A phenylalanine in a loop near the C terminus marked one edge of the binding site on the target, a phenol hydroxylase from Betaproteobacteria (the sequence may represent a single domain). Beside this loop lay a helix bearing aspartates and a valine. The binder was an antibody Fv. All structures and binding effects described here were computed, and none should be taken as an experimental finding.

Target sequence: MTKTITSPTDLVCEIKQKFVRVKEVRPDGLVCFEFAIAWPELFVDLMLPQSAFDDFCVRQQVTFLVD

Starting design: VH: EVQLVESGGGLVQPGGSLRLSCAASGFTISKYRMNWVRQAPGKGLEWVGEIYNYFGESTTHYAESVKGRFTISRDDSKNSLYLQMNSLKTEDTAVYYCARRDRFIDSSNRLVYTMDPWGQGTTVTVSS VL: DIVMTQTPLSLSVTPGQPASISCKSSQSDDEELLSRYINWVLQKPGQSPQRLIYEVSNRASGVPDRFSGSGSGTDFTLKISRVEAEDVGVYYCMQTYSHLTFGQGTKLEIK

Folding the sequences together gives this model.
Amino acid sequence: MTKTITSPTDLVCEIKQKFVRVKEVRPDGLVCFEFAIAWPELFVDLMLPQSAFDDFCVRQQVTFLVD
Amino acid sequence: EVQLVESGGGLVQPGGSLRLSCAASGFTISKYRMNWVRQAPGKGLEWVGEIYNYFGESTTHYAESVKGRFTISRDDSKNSLYLQMNSLKTEDTAVYYCARRDRFIDSSNRLVYTMDPWGQGTTVTVSS
Amino acid sequence: DIVMTQTPLSLSVTPGQPASISCKSSQSDDEELLSRYINWVLQKPGQSPQRLIYEVSNRASGVPDRFSGSGSGTDFTLKISRVEAEDVGVYYCMQTYSHLTFGQGTKLEIK
Repeated sequence: MTKTITSPTDLVCEIKQKFVRVKEVRPDGLVCFEFAIAWPELFVDLMLPQSAFDDFCVRQQVTFLVD
Repeated sequence: EVQLVESGGGLVQPGGSLRLSCAASGFTISKYRMNWVRQAPGKGLEWVGEIYNYFGESTTHYAESVKGRFTISRDDSKNSLYLQMNSLKTEDTAVYYCARRDRFIDSSNRLVYTMDPWGQGTTVTVSS
Repeated sequence: DIVMTQTPLSLSVTPGQPASISCKSSQSDDEELLSRYINWVLQKPGQSPQRLIYEVSNRASGVPDRFSGSGSGTDFTLKISRVEAEDVGVYYCMQTYSHLTFGQGTKLEIK
């Protein structure tokens, strides 16, 4: 159901865990992936060349979601 | 197995030019950030520059000591890396290595880098 | 550029004795991130560099368990619990977070 954070015990979580799920690595070298902050279910679709994707994942310290 | 083999080293006079080659096997060179590293006689390792693929085009970065004189390029059809060295100086005398920045996902599901493989090196001597 | 500083620059060890090499990075603001990208390579006499340790403490395939790496922040250490004759060479720490930078190297010799 809908998740709500409304109580004092839900103190704003300052953990900014970031997640990546790789969807496709295209033949032209673009990596298509989902990127999420805090909640893996709330993602955006992004696309970066392989080297830029690697640097992004390193600088953001993402956790890779595996199936 | 993955391998890198450098070639093209030799003796050249100051102000001269030389082109080094690095042939890759066992992996596709365009998928990785590739590096040139050199070692002057009796000295430590020094980064020369890097190249990586962005949407079919190459992006390069160079150490200040070689910027404007050295050019790194890649031929994906030959799976090979090149270092064009112009306006050579005696201080460019070194063994030149190519090396791959490998990437993998660790046990904590994070991206990490390591340098593997390294080539055997090719010697460039710049002297009168 | 991230500067890597090794100590000592030279080390002479009796076989069977331990050895320790220190590596210190110049970048403190990114210290948590940098620590995951510290590597050690060994260059044996007459050979090219070869991977020894990655991600601070992980041994590369084929590296004996007498080699161990540790550290965090800006301070990293490579230890050899019992030095053997085959361990002779020059040890470099390096960072792979940005464009490569190397320590000055530590030459290990056997007494």

Residues are numbered sequentially along each chain, not by an antibody convention. Binder residues are labelled heavy or light, and all others belong to the target.

In the starting model, heavy Ile105, Asn109 and Leu111 of CDR-H3 gathered around target Phe64. Along the target helix, heavy Arg103 formed a salt bridge with Asp54, heavy Arg33 and Arg101 paired with Asp55, and heavy Tyr113 lay against Asp54 and Val58. The light chain met Val58 and Gln61. Each variant was made from the running best and compared with it.

Light Y97A removed a CDR-L3 ring that had rested on Val58. According to the prediction, the mutation made the binder worse at holding the target. The variant could not be placed reliably, but alanine was probably too short to cover the hydrophobic valine.

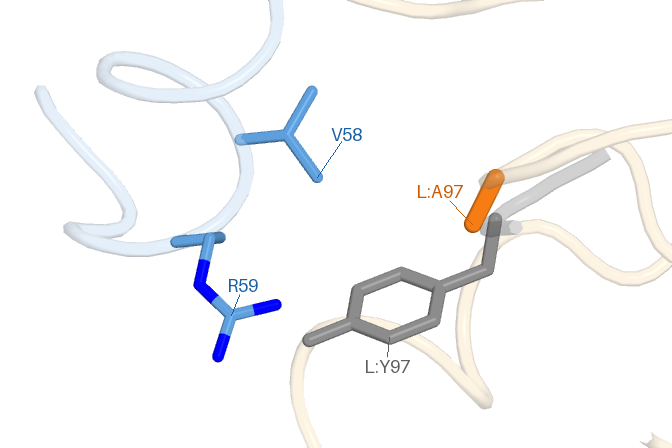
Light Y97A is shown near Val58 and Arg59, with the old side chain gray, the new one orange and target residues blue. Throughout, dashed lines are the polar contacts of just the one model drawn; only those that persist from model to model count as bonds in the text.

Heavy N109S shortened a CDR-H3 residue that lay against Phe64 and shared a backbone hydrogen bond with it. With the mutation introduced, the predicted affinity held about steady, and the starting design was retained. Serine kept both the packing and the bond, as might be expected of a pairing made largely through the main chain.

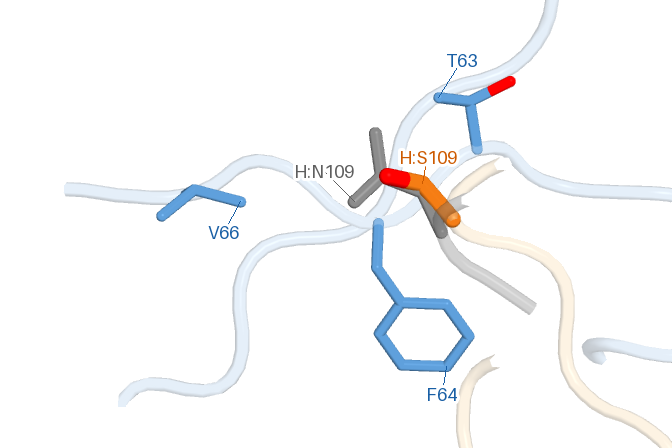
Heavy N109S is shown with target Thr63, Phe64 and Val66.

Heavy Y54V and heavy R103H were made together. The CDR-H2 tyrosine had only grazed Pro49, whereas the CDR-H3 arginine had lain along Asp54 in a salt bridge. The pair was flagged as probably far looser than the running best, and no dependable binding geometry emerged. Histidine, shorter and mostly neutral, would be a poor partner for the aspartate, although the effects of the two mutations were not separated.

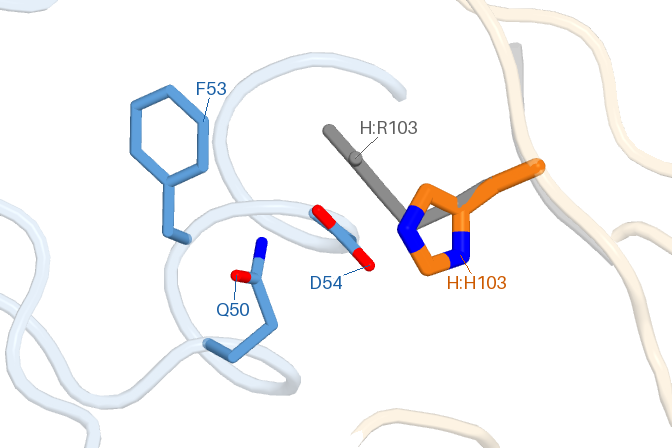
Heavy R103H is overlaid on the earlier design's pose, near target Gln50, Phe53 and Asp54.

Heavy N53D, at a CDR-H2 residue in marginal contact with Ser51, was combined with heavy R103Y, at the partner of Asp54. The variant was predicted to bind far less strongly, and its position on the target was uncertain. Removing a positive charge and adding a negative one could each have been unfavorable beside an acidic helix.

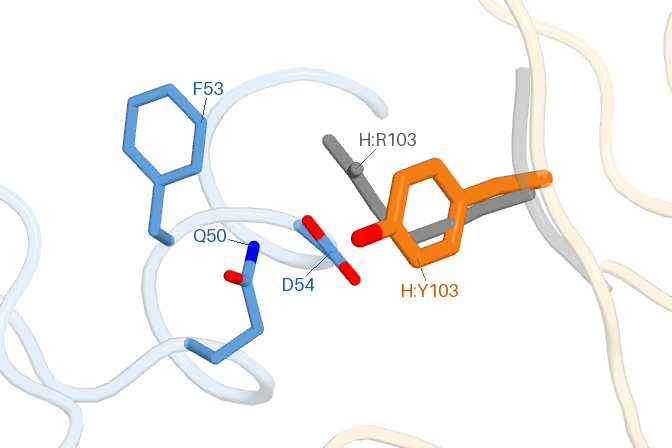
Heavy R103Y is overlaid on the earlier design's pose, beside target Gln50, Phe53 and Asp54.

Light Y97F took only the hydroxyl from the tyrosine resting on Val58. In this variant, the modelled interaction with the target was preserved, and the running best did not change. Phenylalanine covered Val58 and also reached Arg59. Taken with the alanine result, this suggested that the ring mattered and the hydroxyl was dispensable.

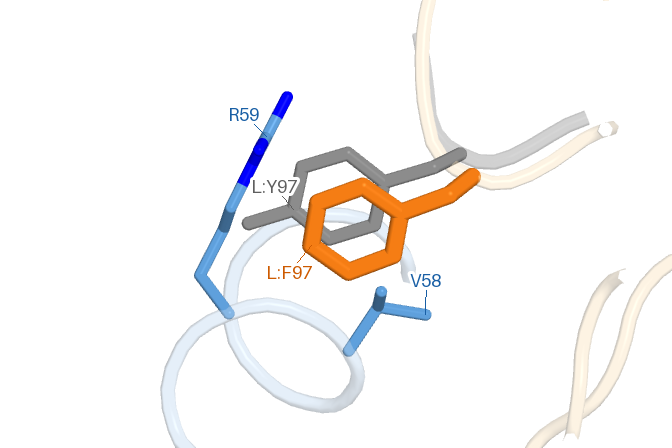
Light Y97F is shown with target Val58 and Arg59.

Heavy R110K exchanged one basic side chain for another at a CDR-H3 position that had only brushed Gln61 and Val62. By the model's reckoning, the variant was a stronger binder than the running best, and it was carried forward. Lysine formed hydrogen bonds to the Gln61 backbone and to Thr63, while heavy Arg33 gained a hydrogen bond to Ser51. Since the charge was unchanged, the compact amino group probably fitted this loop better than the broad guanidinium had.

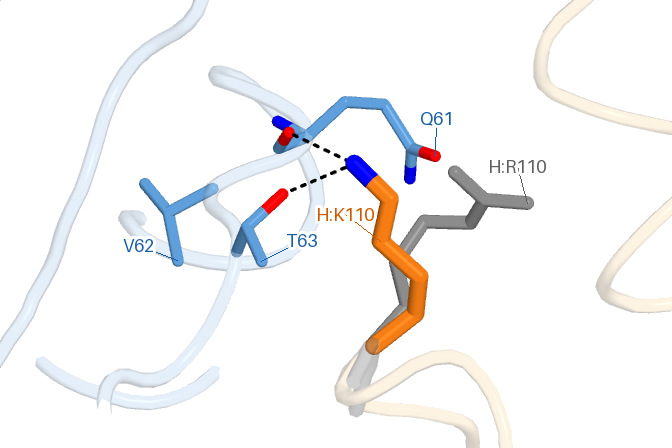
Heavy R110K is shown with target Gln61, Val62 and Thr63.

Heavy R103Y, now made alone, replaced the arginine paired with Asp54. According to the prediction, it made the binder far worse at holding the target, and no reliable complex was obtained. This mutation was thus sufficient for a large loss, most likely because a neutral ring cannot replace a salt bridge. The same loss may have contributed in both earlier double variants.

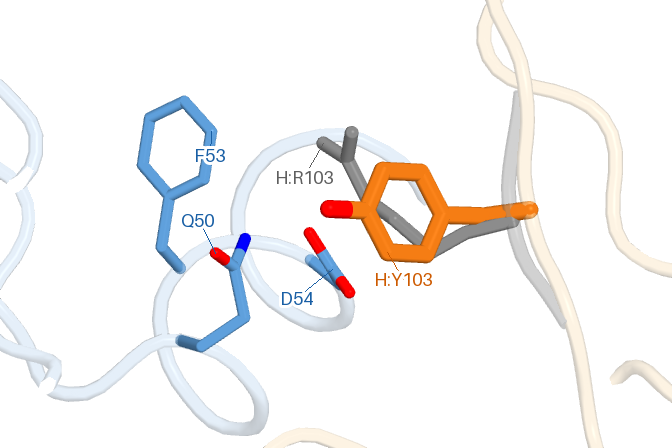
Heavy R103Y is shown with target Gln50, Phe53 and Asp54, after superposition on the earlier design's pose.

Heavy Y52A truncated a CDR-H2 tyrosine lying against Ser51, and heavy I105S put a small polar residue in place of an isoleucine touching Phe64. With both introduced, the computed affinity fell sharply. The new contacts could not be assigned with confidence. Packing was presumably lost at both the helix and the loop, but the share of each was unknown.

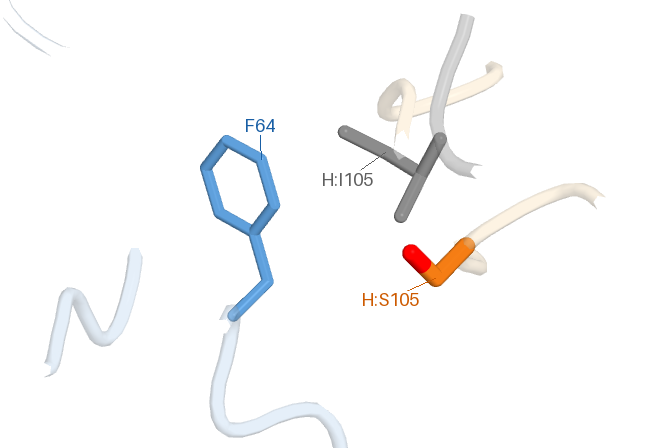
Heavy I105S is shown with target Phe64.

Heavy N109R lengthened the residue that touched Phe64 and paired with its backbone. It was flagged as probably tighter than the running best, which it replaced. Arginine kept the main-chain pairing, added a hydrogen bond to the Phe64 backbone, and lay across Thr63, Phe64 and Val66. Its reach along the loop plausibly supplied what asparagine and serine could not.

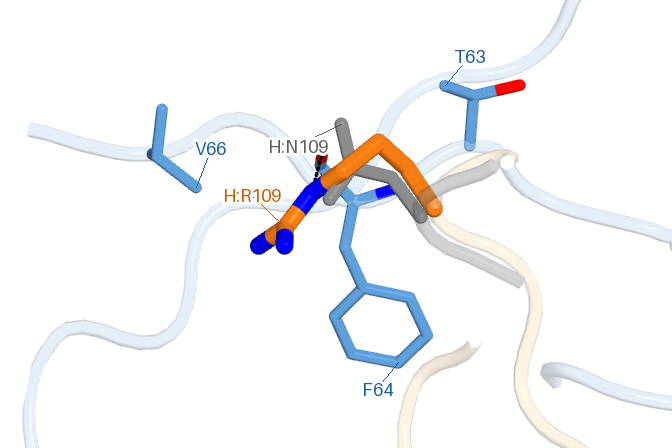
Heavy N109R is shown with target Thr63, Phe64 and Val66.

Heavy K110R restored the original residue where lysine had been bonded to Thr63 and the Gln61 backbone. The variant was predicted to bind less strongly, so lysine stayed. Arginine formed a hydrogen bond with Gln61 but not with Thr63, and heavy Tyr113 lost its bond to the Asp55 backbone. This supported the inference that shape, beyond charge alone, mattered at this position.

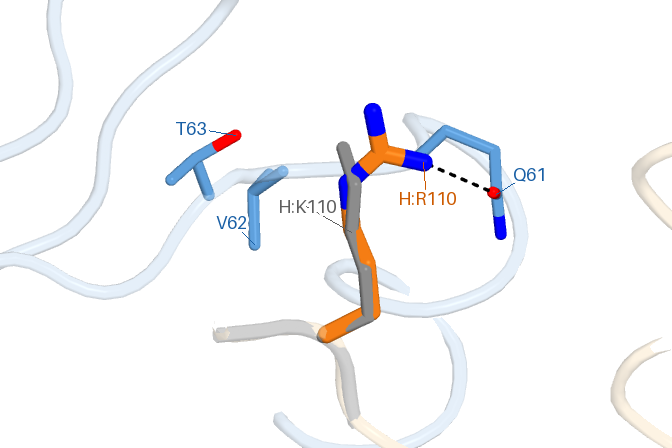
Heavy K110R is shown with target Gln61, Val62 and Thr63.

Heavy R33H replaced a CDR-H1 arginine that had a hydrogen bond to Ser51 and a salt bridge to Asp55. In this variant, the predicted strength of the interaction was roughly preserved, and the mutation was not adopted. Histidine scarcely reached Ser51, and heavy Arg101 and heavy Tyr113 also lost their polar contacts with Asp55. The contacts did not explain this tolerance, which hinted that pairing with Asp55 mattered less than pairing with Asp54.

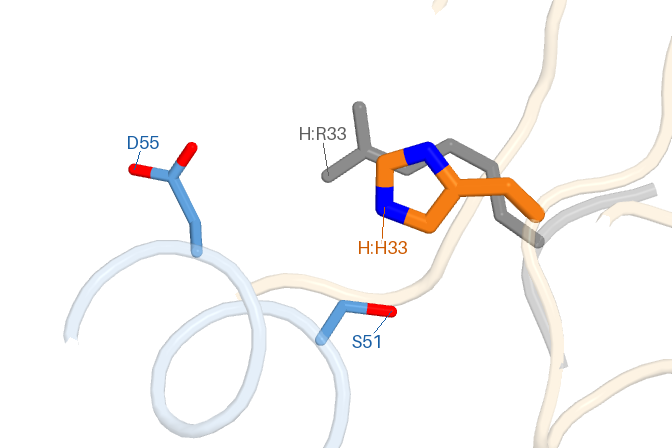
Heavy R33H is shown with target Ser51 and Asp55.

Heavy Y52K changed the tyrosine against Ser51, and light R36N shortened a CDR-L1 residue hydrogen-bonded to Gln61. By the model's reckoning, the variant was a far weaker binder than the running best, with no trustworthy placement on the target. Lysine lacks a flat packing face, and asparagine may have fallen short of Gln61. Both variants lacking heavy Tyr52 fared badly, but each carried a second mutation.

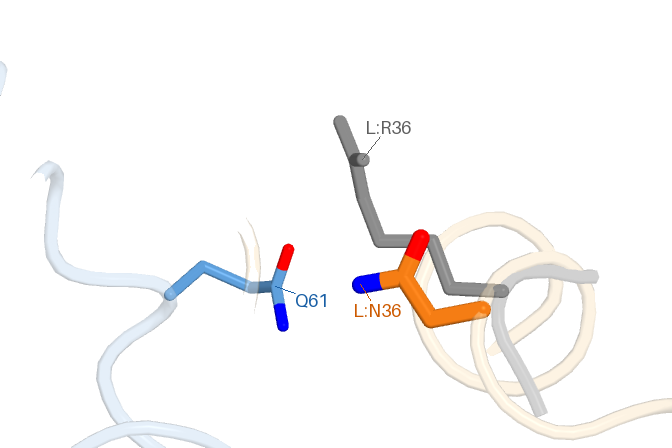
Light R36N is overlaid on the earlier design's pose, next to target Gln61.

Heavy Y54P replaced a CDR-H2 tyrosine that, in the running best, rested on target Ala52. According to the prediction, it made the binder worse at holding the target. Proline only skimmed Gln50 and Ser51, and the hydrogen bonds from heavy Arg33 to Ser51 and from heavy Tyr113 to the Asp55 backbone disappeared. Loss of the ring, or the constraint that proline puts on a backbone, may have unsettled contact with the helix.

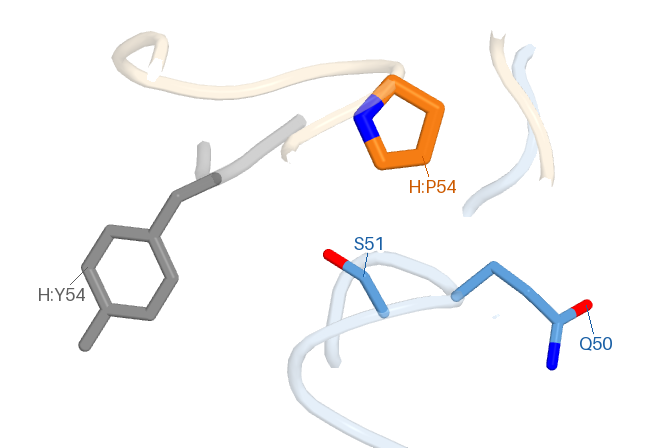
Heavy Y54P is shown near target Gln50 and Ser51, with the old binder laid onto the new pose.

Heavy G56P, at a CDR-H2 glycine without lasting target contact, accompanied heavy R109K, at the arginine spanning Thr63, Phe64 and Val66. With these introduced, the predicted affinity rose, and both were carried forward. Proline remained clear of the target, and lysine kept only the packing and main-chain bond with Phe64. Elsewhere, heavy Tyr52 gained a hydrogen bond to Asp55, as did heavy Asn53 to Ser51, while heavy Arg33 traded its bond to Ser51 for packing. Heavy Phe55 left Pro49, and heavy Arg101 lost its salt bridge to Asp55. Proline may have stiffened CDR-H2 in a useful shape, but neither mutation could be credited alone.

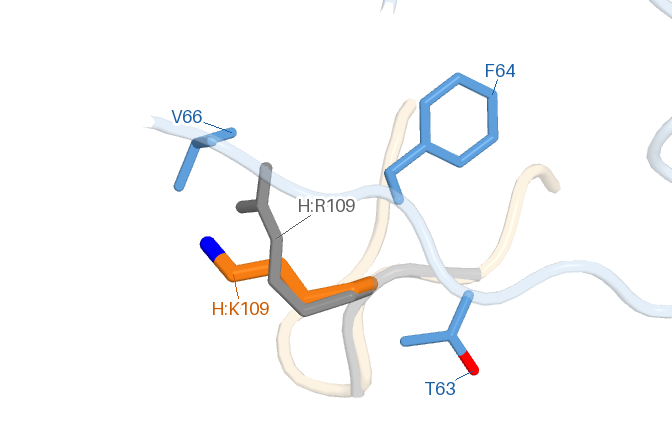
Heavy R109K is shown with target Thr63, Phe64 and Val66.

Heavy F55L altered a CDR-H2 ring lying against Asp28, and heavy I105P altered the isoleucine against Phe64. The variant was expected to bind far less strongly, and its bound arrangement was unresolved. Proline could have both reduced the cover over Phe64 and distorted CDR-H3, although this pair alone did not establish the cause.

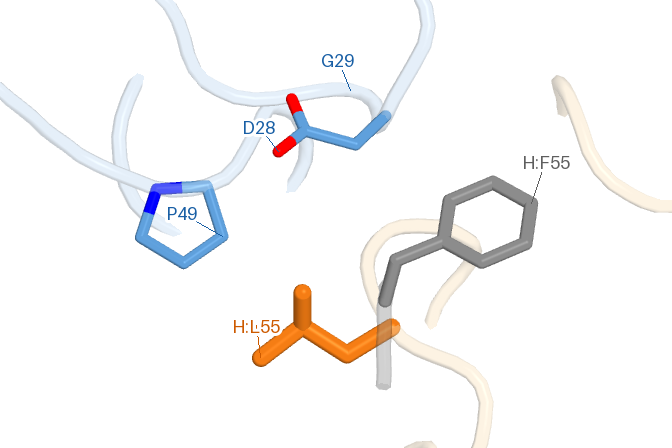
Heavy F55L is overlaid on the earlier design's pose, near target Asp28, Gly29 and Pro49.

Heavy F55L, again removing the ring beside Asp28, was then paired with light L33I, at a CDR-L1 leucine touching Gln61. In this variant, the computed interaction was about preserved, and the running best was kept. Heavy Leu55 made no persistent contact, while light Ile33 still met Gln61. The Asp28 contact therefore seemed dispensable, which pointed to heavy I105P as the likelier cause of the preceding loss.

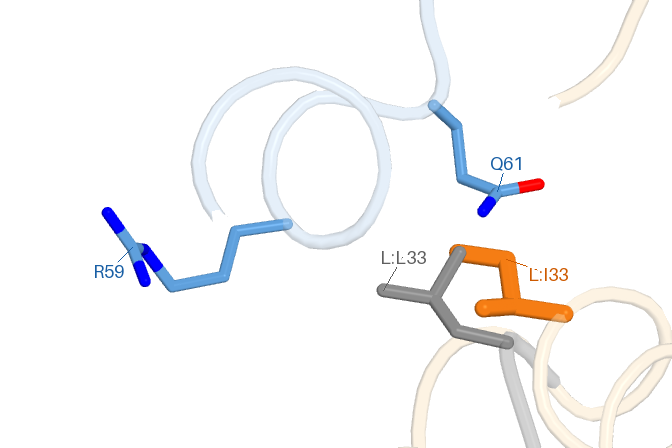
Light L33I is shown with target Arg59 and Gln61.

Heavy K109G removed a side chain lying on Phe64, and light H99G removed a CDR-L3 side chain with no stable target contact. By the model's reckoning, the variant was a weaker binder than the running best. Heavy Gly109 retained the backbone bond but lost the packing that every other residue tried there had provided, and light Gly99 remained out of contact. The lost packing was a plausible cause, as was added flexibility in either loop.

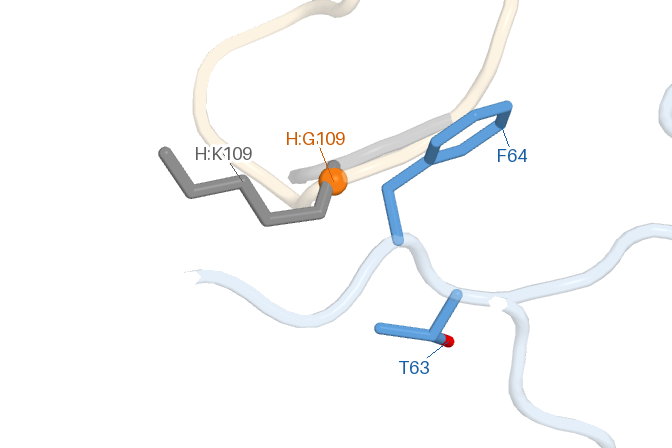
Heavy K109G is shown with target Thr63 and Phe64.

Heavy Y54N replaced the tyrosine, by now resting on Pro49, and heavy I105L shifted the branch point of a side chain against Phe64. The pair was flagged as probably far looser than the running best, and no convincing complex was modelled. The fit at Phe64 may have required the particular shape of isoleucine, but replacing heavy Tyr54 had already been unfavorable once on its own, so either mutation could have been responsible.

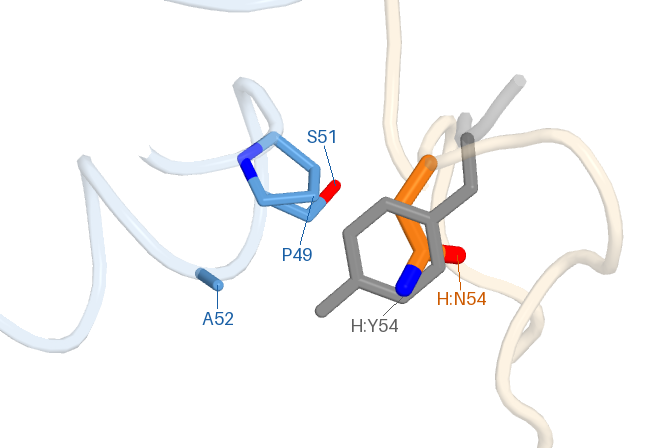
Heavy Y54N is overlaid on the earlier design's pose, near target Pro49, Ser51 and Ala52.

The best design overall differed from the start by heavy G56P, heavy N109K and heavy R110K. It was predicted to bind far better than the starting design, and its interface was modelled with confidence.

Final design: VH: EVQLVESGGGLVQPGGSLRLSCAASGFTISKYRMNWVRQAPGKGLEWVGEIYNYFPESTTHYAESVKGRFTISRDDSKNSLYLQMNSLKTEDTAVYYCARRDRFIDSSKKLVYTMDPWGQGTTVTVSS VL: DIVMTQTPLSLSVTPGQPASISCKSSQSDDEELLSRYINWVLQKPGQSPQRLIYEVSNRASGVPDRFSGSGSGTDFTLKISRVEAEDVGVYYCMQTYSHLTFGQGTKLEIK

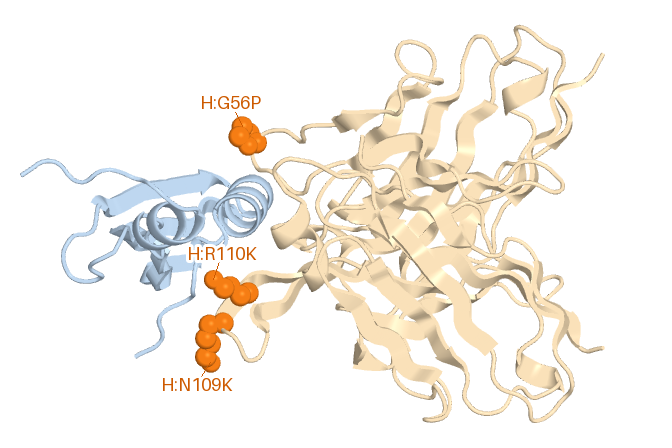
The whole final complex is shown with the target pale blue, the binder pale orange and the side chains that differ from the start as orange spheres.

On the target helix, the predictions favored arginine at heavy 103 opposite Asp54 and an aromatic ring, tyrosine or phenylalanine, at light 97 over Val58. On the adjoining loop, they favored lysine over arginine at heavy 110, bonded to Gln61 and Thr63. At heavy 109, they favored backbone pairing with Phe64 together with a side chain able to lie against it: arginine helped alone, and lysine was adopted alongside proline at heavy 56. Heavy Ile105 against Phe64 and heavy Tyr52 against Ser51 appeared worth keeping, as perhaps did light Arg36 at Gln61, though only on evidence from double variants. Heavy Leu111, heavy Tyr113 and light Tyr37 also lined the interface but were never varied.

The substitutions tried at heavy 33, heavy 55 and light 33 could be tolerated. The predictions argued against losing the positive charge facing Asp54, replacing the rings at light 97 or heavy 54 with small residues, and thinning or reshaping the hydrophobic cover around Phe64.